# Side-chain replacements in a minibinder against Psychrobacter glutaredoxin 2

The surface of Psychrobacter glutaredoxin 2 covered by the binder combined a cysteine-bearing loop, a patch of nonpolar side chains and several acidic residues along one edge. An 80-residue helical minibinder lay across it. All structures and binding outcomes described here were computed predictions, and none was measured experimentally.

Target sequence: MYENNNVSTLRAHMIEEKPELGSSENFAKWWLLGTSGCHLCDIAEQLITQLQVVQRVTYEPVDIADFSEPLMMAFATTIPVVLTPTKRLDYPFSVLDLQRLL

Starting binder sequence: DDDDVADRIRELKELFLQIISELRKNGYSEDDAYFFYLLFSAFMDEIEEAIEEDDEDEAEEALDAAIDIFEEILDSFLSA

The binder's first helix ran from the target's acidic Asp63 and Asp66, over Ile64, Ala65, Met72 and Ala76, to His39 and the loop containing Thr77. Its second helix faced the target's Glu69, Met72 and Met73. Each variant was made from, and compared with, the best design up to that point, called the working design.

## 1. R24E

The replacement R24E, in the binder's first helix, was predicted to diminish binding severely. Arg24 had rested against the target's Thr77 and Thr78 and hydrogen-bonded to the backbone of Thr77 and Ile79. With glutamate, no reliable bound arrangement emerged. Arginine can donate hydrogen bonds to backbone carbonyls, which the shorter, negative glutamate cannot, and this probably explained the loss. Arg24 was retained.

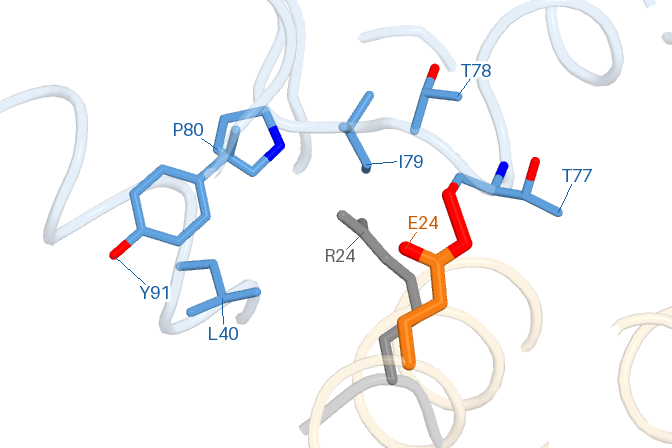
R24E near the target's Thr77, Thr78 and Ile79, with the old side chain in gray, the new one in orange and target residues in blue. Here and below, any dashes link polar atoms that lie close in one sampled model; some don't hold up in repeat predictions, and the text doesn't count them.

## 2. Q18L

Q18L, also in the first helix, had an essentially neutral predicted effect. Gln18 had hydrogen-bonded to the backbone of the target's Ser36 and touched Gly37. Leucine gave up that bond but lay against Gly37 and Cys38, while the binder's Arg10 gained contact with Ala65. Nonpolar contact may have offset the lost bond. The working design kept glutamine.

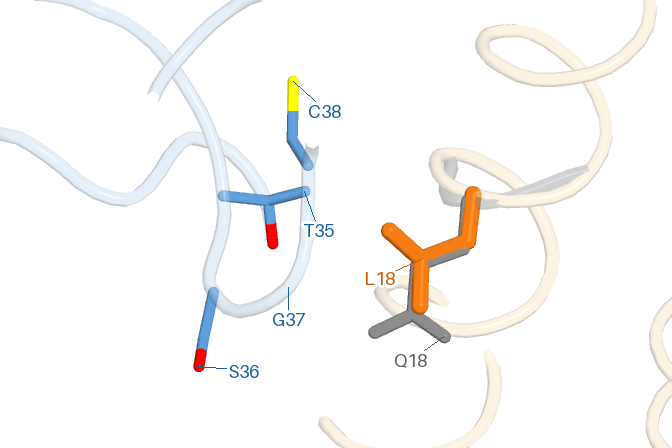
Q18L beside the target's Ser36, Gly37 and Cys38.

## 3. K13L

For K13L, the predicted effect was strongly negative. From the first helix, Lys13 had reached across the target's Ala65 and Met72 to hydrogen-bond with the backbone of Phe67. The leucine variant could not be placed on the target with confidence and was discarded. Leucine offered hydrocarbon surface, but lacked the reach and terminal amino group that this site appeared to require.

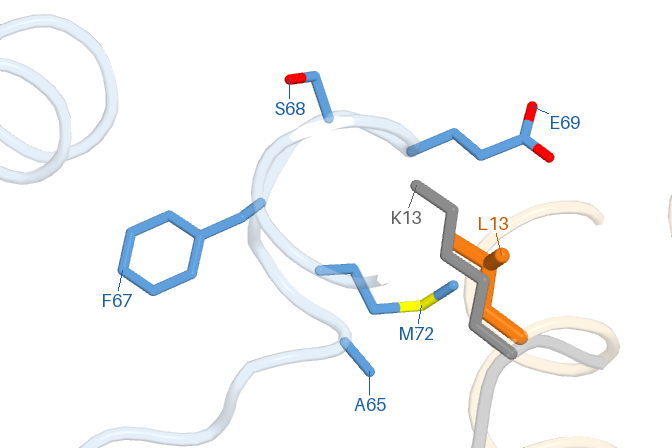
K13L with the target's Ala65, Phe67 and Met72.

## 4. E14S

E14S was predicted to boost binding. In the first helix, Glu14 had hydrogen-bonded to the target's Ser36, but its carboxylate sat close to that of Asp63. Serine only grazed Thr35, Ser36 and Ala65, and the binder's Arg10 gained contact with Ala65. Since serine contributed so little directly, relief of charge repulsion was the likeliest explanation. This variant became the working design.

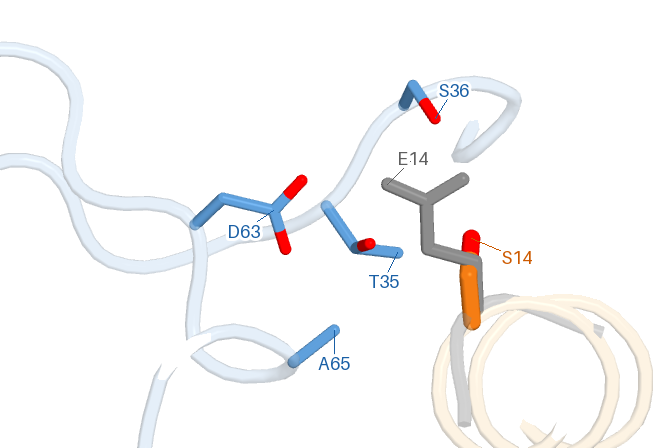
E14S among the target's Thr35, Ser36, Asp63 and Ala65.

## 5. L74R

L74R, in the binder's third helix, left predicted binding about the same. Neither leucine nor arginine made persistent contact with the target, so even this marked change in chemistry had little to act on at the interface. It was not carried forward.

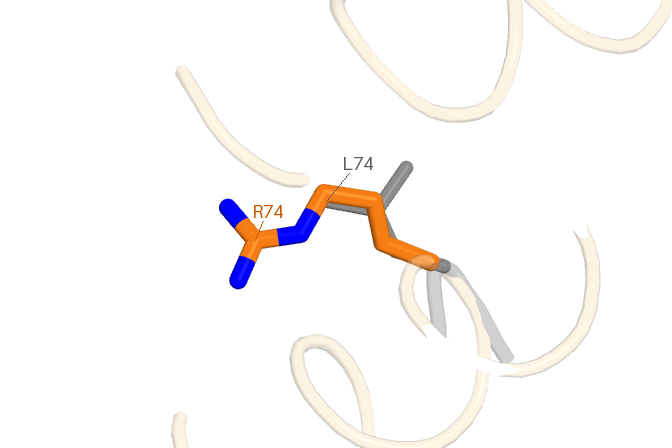
L74R, with no target residue near enough to be drawn.

## 6. L17Y

The replacement L17Y had a large negative predicted effect. Leu17 lay in the middle of the first helix's binding face, surrounded by the target's Thr35, Ile64, Ala65, Met72 and Ala76. Tyrosine yielded no dependable model of the complex. Its rigid ring and polar hydroxyl were probably hard to accommodate in this largely nonpolar pocket, and leucine stayed.

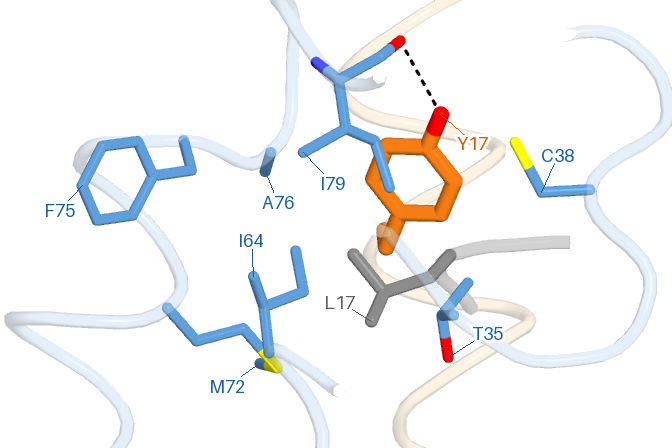
L17Y with the target's Thr35, Ile64, Met72 and Ala76.

## 7. F40K

F40K, in the second helix, was predicted neither to boost nor to diminish binding appreciably. Phe40 had leaned on the target's Glu69 and Met72, whereas lysine formed a salt bridge with Glu69. The binder's Glu48 also no longer sat close to that acidic residue. The electrostatic gains apparently only balanced the lost aromatic contact, and Phe40 remained.

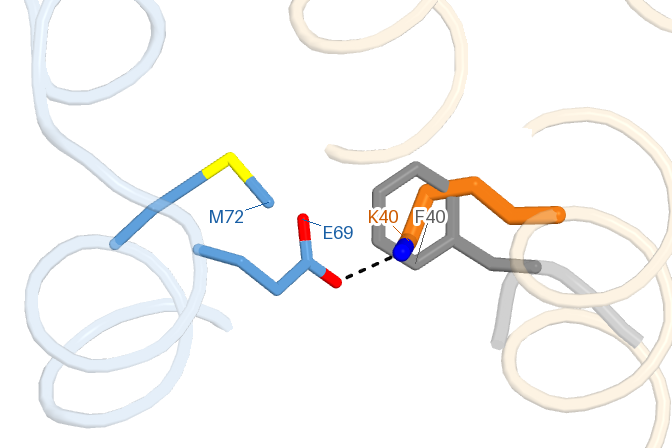
F40K facing the target's Glu69 and Met72.

## 8. K25Y

The predicted effect of K25Y was positive. Lysine and tyrosine both lay against the target's His39 from this first-helix position, so the contacts alone did not explain the gain. A flat aromatic ring may have presented a better surface to the histidine than a flexible, charged chain. Tyr25 joined Ser14 in the working design.

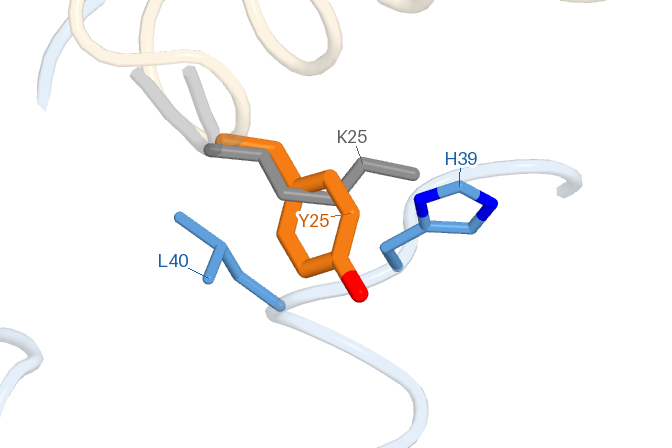
K25Y next to the target's His39 and Leu40.

## 9. K13E

K13E was predicted to diminish binding sharply. No credible complex was obtained to preserve the lysine's contacts with the target's Ala65, Met72 and Phe67 backbone. Glutamate brought negative charge toward an already acidic region, but the similar result with uncharged leucine suggested that losing the long hydrogen-bond donor was damaging in itself. Lys13 was kept.

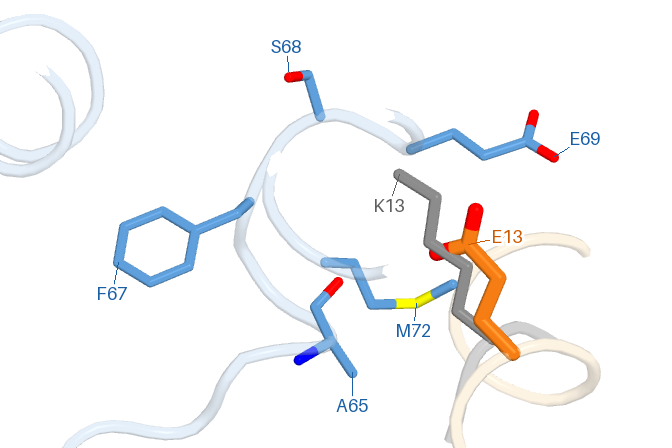
K13E near the target's Ala65, Phe67, Glu69 and Met72.

## 10. L17M

With L17M, predicted binding hardly changed. Methionine kept all of leucine's pocket contacts and also reached the target's Ile79. The binder's Gln18 and Ser21 gained backbone hydrogen bonds, to Ser36 and to His39 and Leu40 respectively, while Phe16, Gln18 and Arg24 lost some close contact. The pocket thus seemed to accept a flexible nonpolar chain where it had not accepted tyrosine. With no net advantage, the variant was set aside.

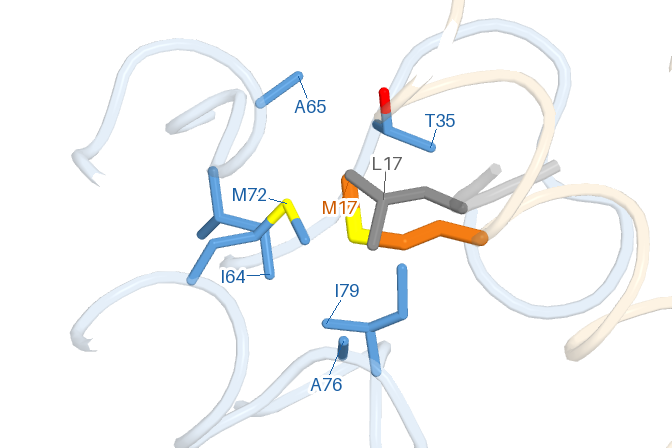
L17M among the target's Thr35, Ile64, Ala65, Met72, Ala76 and Ile79.

## 11. F40Y

The predicted effect of F40Y was negligible. Tyrosine preserved the ring's contacts with the target's Glu69 and Met72 and added a hydrogen bond to Glu69, while the binder's Gln18 gained one to the Ser36 backbone. A bond to a carboxylate may earn little when water can supply the same interaction. Phenylalanine again remained in place.

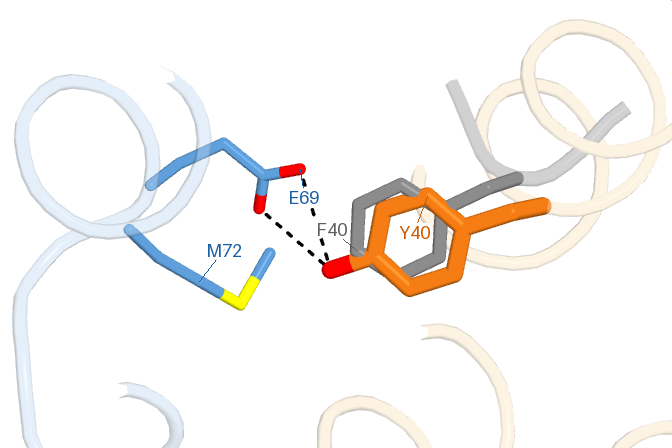
F40Y alongside the target's Glu69 and Met72.

## 12. S21D

The first-helix replacement S21D was predicted to boost binding. Ser21 had touched the target's Cys38. Aspartate kept that contact, extended it to His39 and hydrogen-bonded to the backbone of His39 and Leu40. Serine had made such bonds in the L17M variant without a net gain, so the charge may have mattered: a carboxylate is a particularly good acceptor for backbone amide groups. Asp21 entered the working design.

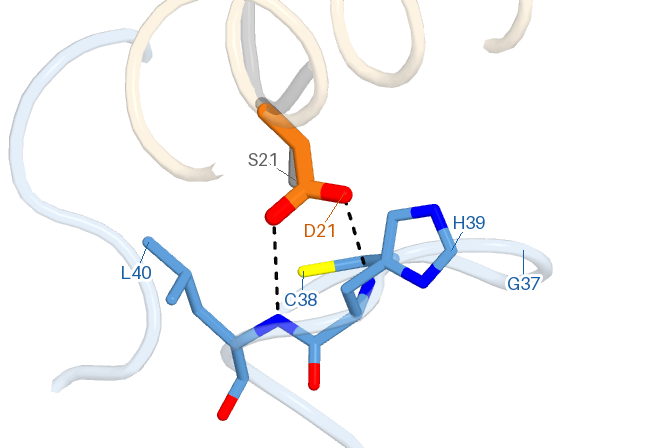
S21D against the target's Cys38, His39 and Leu40.

## 13. Y25E

Y25E had a markedly negative predicted effect. Where tyrosine had rested on the target's His39, glutamate hydrogen-bonded to it and touched both His39 and Leu40. Elsewhere in the binder, Arg10 gained contact with Asp66, but Asp21 lost its side-on contact with His39, as did Gln18 with Ser36. These shifts did not readily account for so large a decline, although the missing aromatic surface was a plausible cause. Tyrosine was retained.

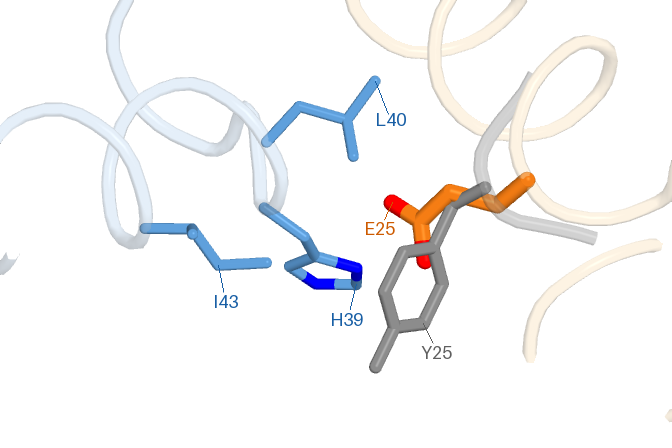
Y25E with the target's His39, Leu40 and Ile43.

## 14. Y25N

Y25N was predicted to diminish binding greatly. The short asparagine only brushed the target's His39 and Leu40, in place of tyrosine's firmer contact with His39. Because asparagine is uncharged, the result suggested that glutamate's charge had not been the only problem, and that the position benefited from a broad ring. The working design was unchanged.

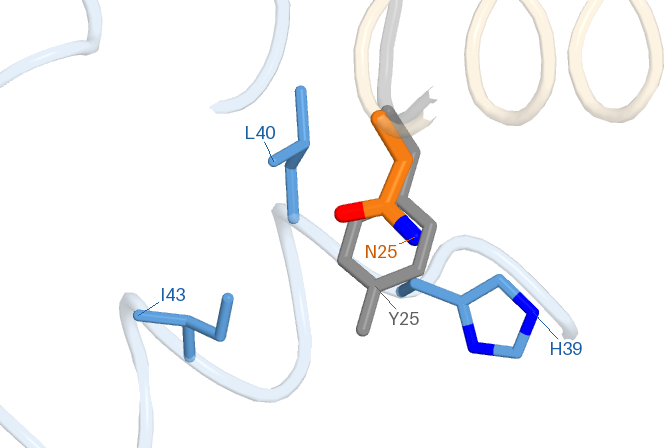
Y25N near the target's His39, Leu40 and Ile43.

## 15. F16L

F16L, in the first helix, made little predicted difference to binding. Phe16 had lain against the target's Met72 and Met73, which the smaller leucine scarcely reached, while the binder's Ile20 gained contact with Ala76. Either this compensated, or the ring had contributed only modestly. The replacement was not adopted.

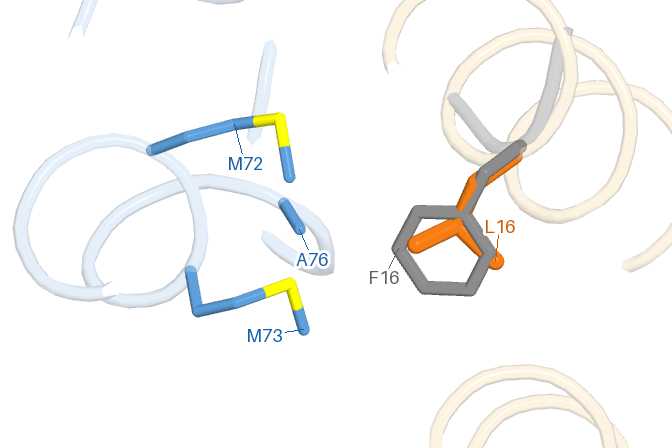
F16L opposite the target's Met72, Met73 and Ala76.

## 16. R10G

For R10G, the predicted effect was negative. Arg10, early in the first helix, had formed salt bridges with the target's Asp63 and Asp66 and touched Ala65. Glycine left only a faint contact with Ala65. The lost charge pairing probably explained the decline, though glycine also tends to destabilize helices. Arginine stayed.

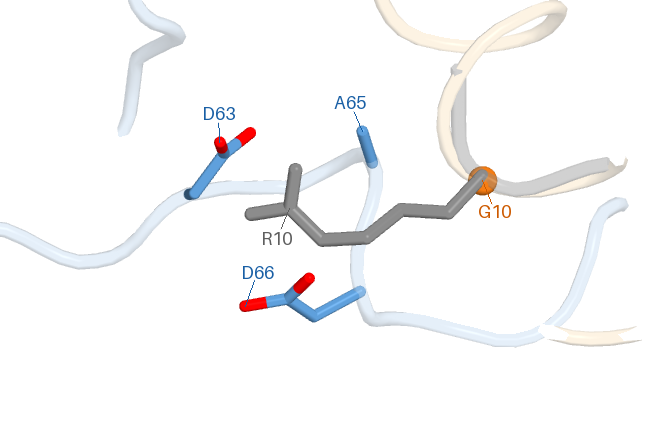
R10G with the target's Asp63, Ala65 and Asp66.

## 17. S14Q and E48R

Made together, S14Q and E48R were predicted to boost binding. In the working design, Ser14 had hydrogen-bonded to the target's Thr35, and the longer, still uncharged glutamine bonded to Thr35, Ser36 and Asp63. In the second helix, Glu48 had sat near the like-charged target residue Glu69, with which arginine now formed a salt bridge. The binder's Lys13 also gained a hydrogen bond to the Ala65 backbone, and Gln18 exchanged simple contact with Ser36 for a bond to its backbone. Both replacements were chemically reasonable, but neither was tested alone, so the gain belonged to the pair. Both were carried forward.

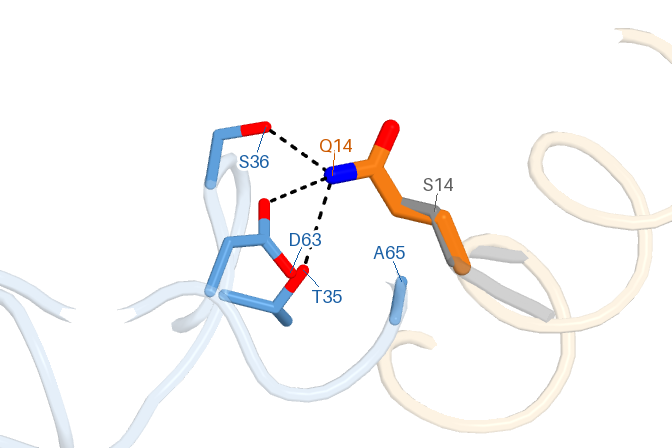
S14Q among the target's Thr35, Ser36, Asp63 and Ala65.

## The final design and what the target favored

The best design overall differed from the start by E14Q, S21D, K25Y and E48R. It was predicted to bind far better, and its interface was modelled with confidence.

Final binder sequence: DDDDVADRIRELKQLFLQIIDELRYNGYSEDDAYFFYLLFSAFMDEIREAIEEDDEDEAEEALDAAIDIFEEILDSFLSA

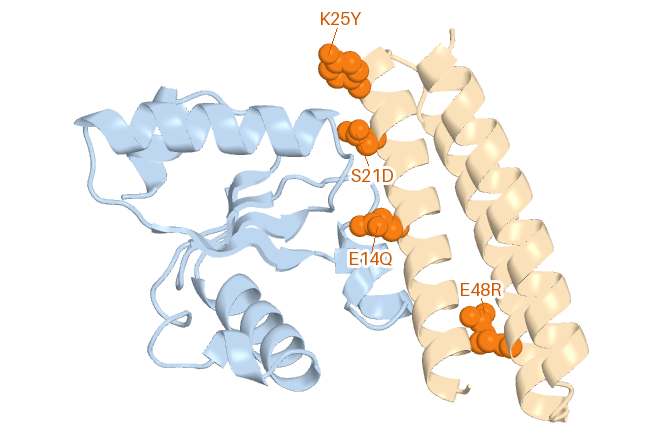
The whole final complex, with the target in pale blue, the binder in pale orange and side chains differing from the start as orange spheres.

The predictions favored an interface carried mainly by the binder's first helix. Position 17 needed a nonpolar, nonaromatic chain, leucine or methionine, in the pocket around the target's Ile64 and Met72. On either side, the long basic chains of Lys13 and Arg24 bonded to the target's backbone. Toward the target's His39 and Leu40, aspartate was favored at binder position 21 and an aromatic ring at 25.

Along the target's acidic edge, the predictions favored arginine at binder position 10 and an uncharged polar residue at 14, with Gln14 and Arg48 supported only in combination. Positions 16, 18 and 40 tolerated the alternatives tried, as did position 74 away from the interface. They weighed against tyrosine in the central pocket, loss of the basic side chains at 10, 13 or 24, short polar or acidic residues at 25, and negative charge beside the target's Asp63.